An isoleucine on a strand of the target, a BrnT family toxin from Pseudomonadota, is the meeting point for aromatic side chains from CDR1 and CDR2 of the starting nanobody. It belongs to a hydrophobic patch, beyond which target arginines pair with acidic residues of CDR3. All structures and binding effects described here are inferred by computation, and none is measured.

Target sequence: MKITFDPHKNARNRQKQGIDLAEIEAVFYDPYAITIEDLDHDEERFVTIGQDHLGRVVIVAYHYRGNHELRVISARTAQRHERQHDEQEAHHARTR

Starting nanobody: DVQLVESGGGLVQPGGSLRLSCAYSGSNFIIFGVDWYRQAPGKERELVAGIRRVFSTGADSTNYADSVKGRFTISRDSAKNTVYLQMNSLKPEDTAVYYCNAEVLRGIEEYDYWGQGTQVTVSS

Residues are numbered sequentially along each chain, not by an antibody scheme. Each mutant is compared with its parent, the best design up to that point.

R53W replaces a CDR2 arginine that rests against target I34. Its predicted effect is a large loss of binding. The mutant cannot be placed reliably on the target, so its contacts are unknown, but the broad, rigid indole may not fit where a flexible arginine does.

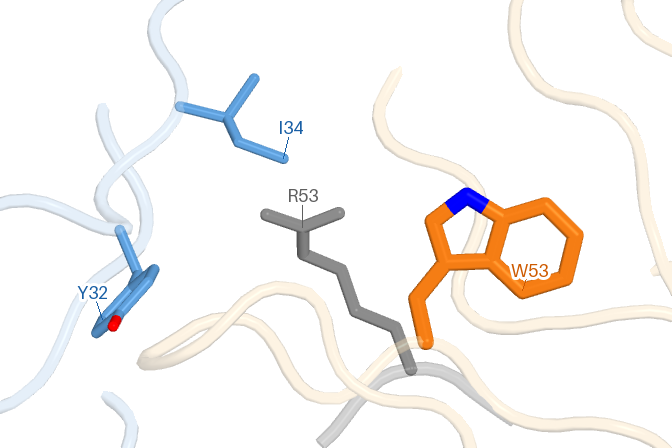
R53W laid onto the parent's pose near target Y32 and I34, with the old side chain gray, the new one orange and target residues blue. Each close-up shows one of several predicted models, with close polar atoms joined by dashes; the text counts only contacts that most of the models share.

F32I removes the CDR1 ring that lies on target I49. Predicted affinity declines from that of the parent. No dependable binding geometry emerges, and one possible reason is that the shorter, branched isoleucine cannot cover the hydrophobic patch as phenylalanine does.

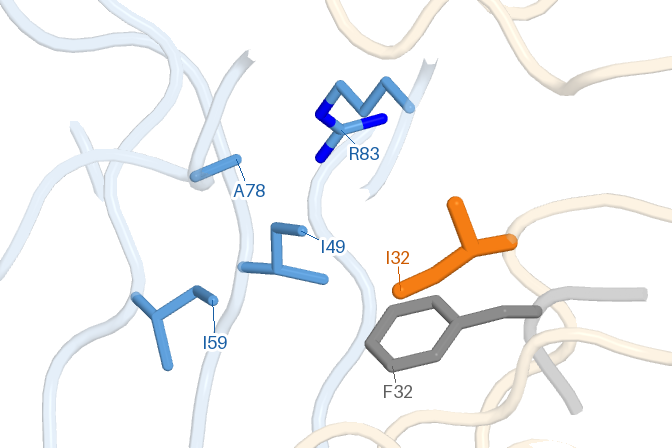
F32I with target I49, I59, A78 and R83.

S56D changes a CDR2 serine that only grazes target Y32 and Q51. Against the target, this mutant is predicted to perform worse than the parent. Its placement is uncertain, though a carboxylate at this edge might lose water without finding a positive partner.

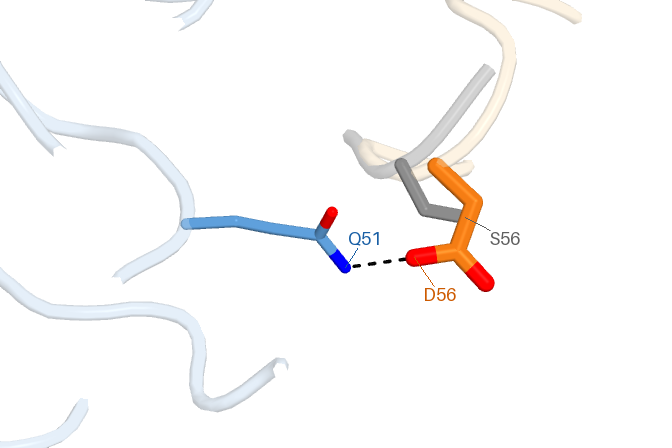
S56D with target Q51.

F55L alters the CDR2 phenylalanine that sits on target I34, I49 and V57. Given this mutation, the nanobody is expected to bind less well. The modelled complex is too uncertain to assign contacts. Since leucine is also hydrophobic, the size or flatness of the ring probably matters.

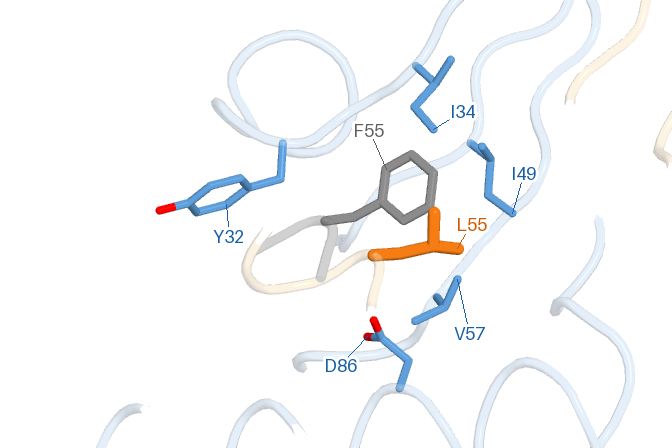
F55L with target Y32, I34, I49, V57 and D86.

R53Y puts tyrosine in place of the CDR2 arginine lying against target I34. With it, the complex is predicted to be about as tight as before, and the parent is retained. The tyrosine keeps the I34 contact and hydrogen-bonds to the backbone of target Y32. As the binder shifts, its F55 reaches target G50 and its L105 reaches target I49, but these additions bring no evident benefit.

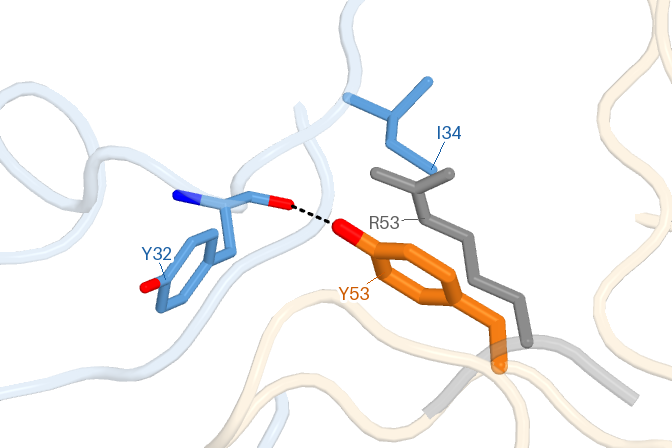
R53Y with target Y32 and I34.

F55H and I108N together change the CDR2 ring on target I34, I49 and V57 and a CDR3 isoleucine whose backbone hydrogen-bonds to target R76. The pair sharply reduces predicted binding, and no reliable arrangement of the complex results. Both mutations make hydrophobic side chains more polar, which plausibly suits this surface poorly, but their effects cannot be separated.

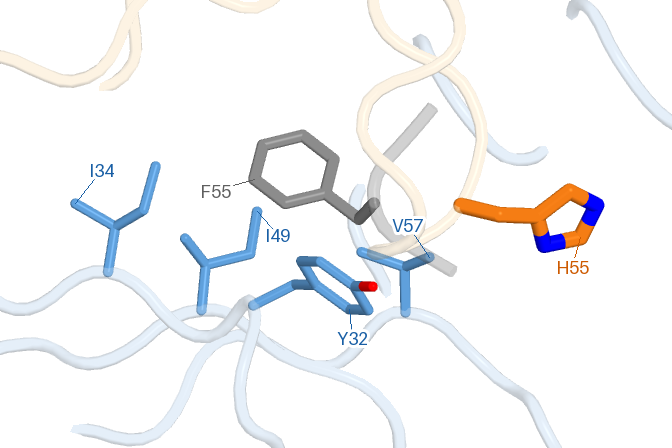
F55H laid onto the parent's pose, with target Y32, I34, I49 and V57.

I30F exchanges a CDR1 isoleucine that touches target I34 and I36 for phenylalanine. Computed affinity improves, and this mutant becomes the parent. The ring contacts only I34, but the binder settles differently: its R53 hydrogen-bonds to the backbone of target Y32, its F55 meets target Q51 and its L105 meets target I36. The gain may therefore owe more to the reseating of the other loops than to the ring's own contact.

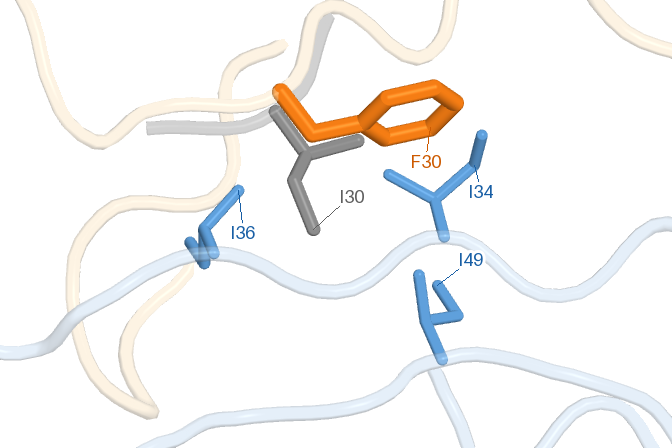
I30F with target I34, I36 and I49, the old binder laid onto the new pose.

I108M alters the CDR3 residue that holds target R76 through a backbone hydrogen bond. The mutant is predicted to outperform the parent, and the mutation is carried forward. In a shifted pose, methionine keeps that bond and lies against target V47, I59, A61 and R76. Its long, unbranched side chain seems to reach a nonpolar recess that isoleucine leaves unfilled.

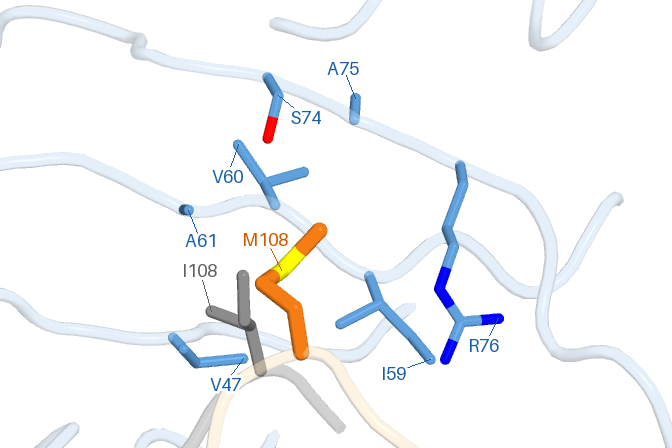
I108M with target V47, I59, V60, A61, S74, A75 and R76, the old binder laid onto the new pose.

N28S shortens a CDR1 residue that leans on L39 in a target loop. With serine here, the nanobody is expected to bind much as before, so asparagine stays. The pose moves, yet serine still touches L39, which suggests that the contact does not depend on the amide.

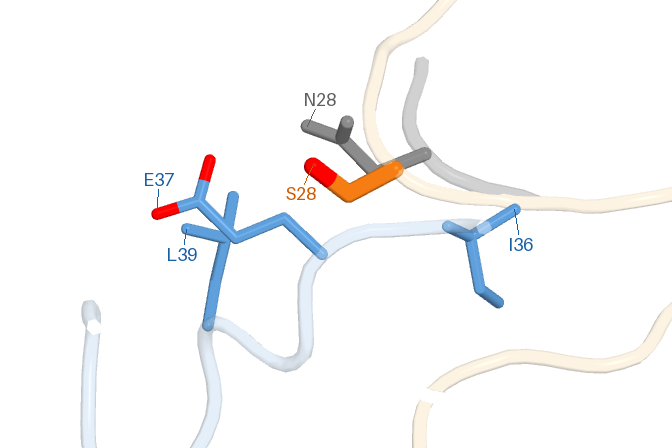
N28S with target I36, E37 and L39.

N28Y and G58L enlarge both the CDR1 asparagine on target L39 and a CDR2 glycine that lightly brushes target Y32. When both are introduced, the modelled complex is much weaker. The new tyrosine contacts target E37 and L39, and the leucine contacts Y32. The binder moves so that its F30 replaces its F32 on target I49, while its R53 loses both target I34 and the bond to the Y32 backbone. Added bulk at the edges may lever central residues out of place, although neither mutation can be singled out.

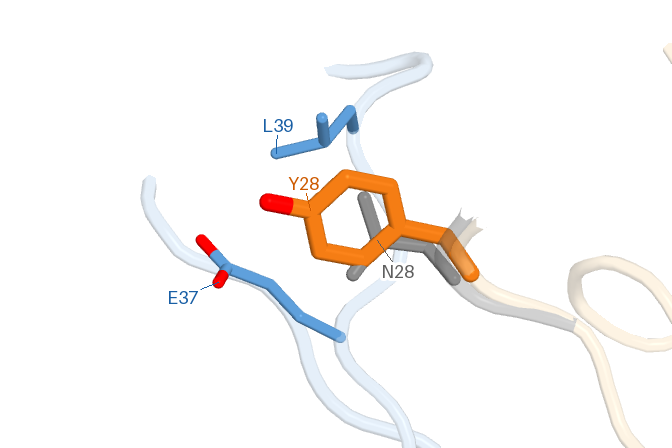
N28Y with target E37 and L39.

R106K swaps one basic residue for another at a CDR3 position in marginal contact with target I36. This leaves predicted binding essentially as it was, and the parent stands. Despite a shift in pose, lysine also just skims I36, consistent with a minor role for either side chain.

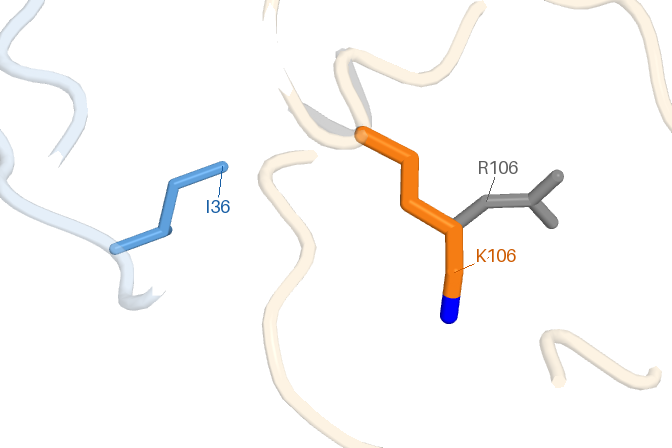
R106K with target I36.

F55V places valine at the CDR2 position whose ring now covers target I49, Q51 and V57. Computed affinity falls below the parent's. Valine retains I49 and V57 but not Q51. The pose also changes, costing binder R53 its bond to the target Y32 backbone, binder L105 its contact with target I49 and binder E110 its contact with target A78. As with leucine, a smaller aliphatic group appears unable to stand in for the ring.

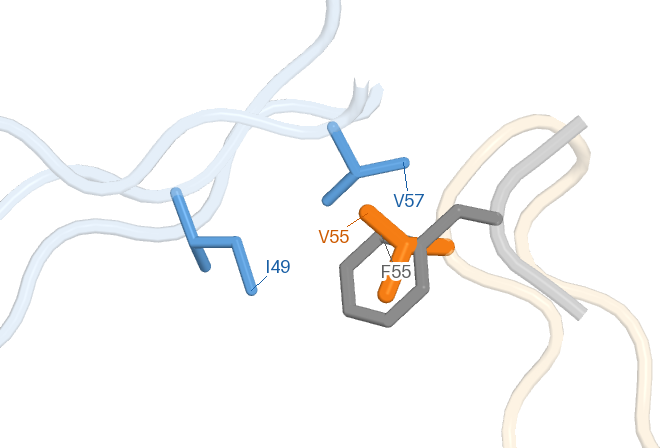
F55V with target I49 and V57, the old binder laid onto the new pose.

G58I adds a side chain to the CDR2 glycine that scarcely reaches target Y32. This mutant is predicted to bind the target less well than the parent. Isoleucine presses on Y32, and in the altered pose binder F30 gains target I49 while binder E110 loses target A78. Both mutants with a bulky residue at position 58 fare poorly, so the loop may need the small size or backbone freedom of glycine.

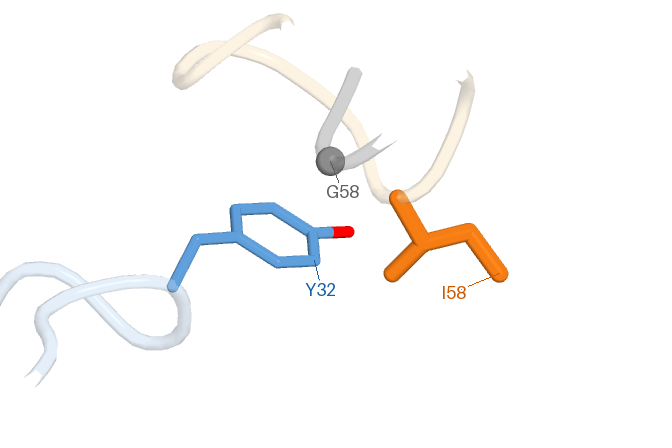
G58I with target Y32.

L105F makes an aromatic residue of the CDR3 leucine seated among target I36, I49 and I59. A binder carrying it is expected to bind far worse. The ring keeps I49 and I59 but trades I36 for target A78, which binder E110 no longer touches. Elsewhere, binder R52 hydrogen-bonds to target Q84 and touches target Q88, which also bonds to binder N63. These contacts do not explain so large a loss, though the ring may be a poor match for a space that suits leucine.

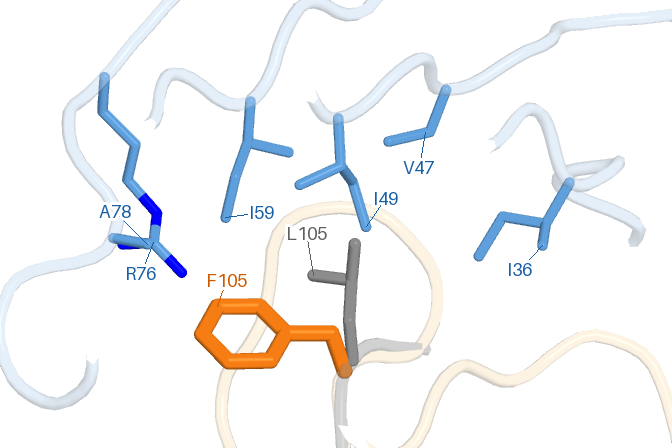
L105F with target I36, V47, I49, I59, R76 and A78.

E103D shortens a CDR3 glutamate that, in the current parent, rests against target R80. The resulting complex is predicted to be about as tight, and the mutation is not kept. Aspartate forms a salt bridge with R80, and it both touches and hydrogen-bonds to target H81. The cost of removing water from these polar groups may offset what their pairing gains.

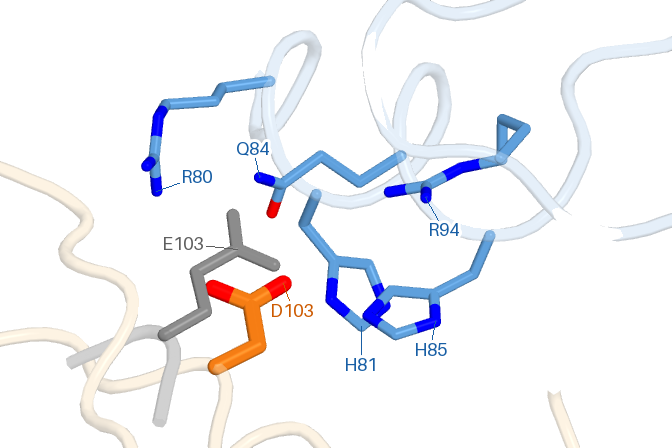
E103D with target R80, H81, Q84, H85 and R94.

R53Y and D112N are made together. In the parent, the CDR2 arginine touches target I34 and hydrogen-bonds to the backbone of target Y32, while the CDR3 aspartate forms a salt bridge with target R80. The pair strengthens predicted binding, and both mutations are kept. Tyrosine preserves the arginine's contacts and binder F55 gains target G50, whereas N112 has no lasting contact with the target. R53Y alone was neutral in an earlier parent and D112N is untested alone, so neither can take the credit. The contacts do not explain why a mutant lacking the salt bridge comes out ahead.

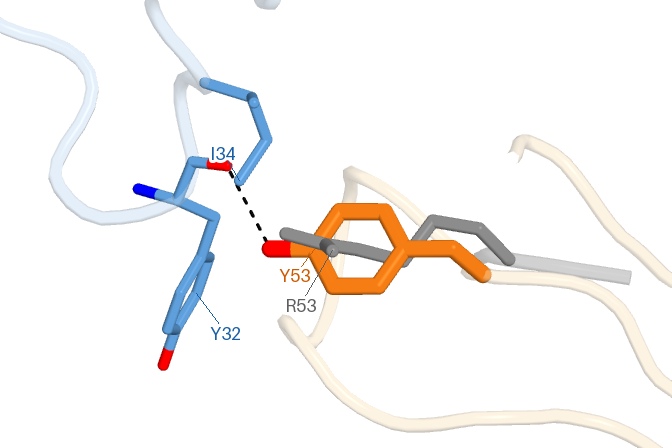
R53Y of the double mutant, with target Y32 and I34.

The best design overall carries I30F, R53Y, I108M and D112N. It is predicted to bind far better than the starting nanobody, and its interface is modelled with moderate confidence.

Final nanobody: DVQLVESGGGLVQPGGSLRLSCAYSGSNFFIFGVDWYRQAPGKERELVAGIRYVFSTGADSTNYADSVKGRFTISRDSAKNTVYLQMNSLKPEDTAVYYCNAEVLRGMEEYNYWGQGTQVTVSS

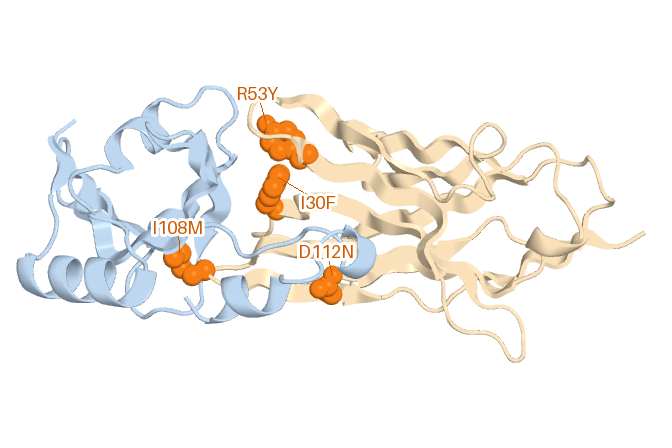
The whole final complex, with the target pale blue, the binder pale orange and the side chains that differ from the start as orange spheres.

The predictions favor a binder that covers the target's hydrophobic strands with well-fitted nonpolar side chains. In CDR1, these are F30 on target I34 and F32 on target I49 and H81. In CDR2, F55 spans target I49, G50, Q51 and V57, while position 53 accepts tyrosine or arginine against target I34 and the Y32 backbone. CDR3 is best served by aliphatic shapes, with L105 on target I36, I49 and I59, and a flexible M108 reaching target V47, I59, A61 and R76.

Hydrogen bonds involving the backbone border this core, linking binder T57, M108 and E110 to target Y32, R76 and Q79, respectively. Salt bridges to target R80 appear dispensable, and additional contacts alone do not ensure better predicted binding. The predictions argue against replacing the rings at binder positions 32 and 55 with smaller side chains, making 55 and 108 polar together, or introducing tryptophan at 53, bulk at 58 or phenylalanine at 105.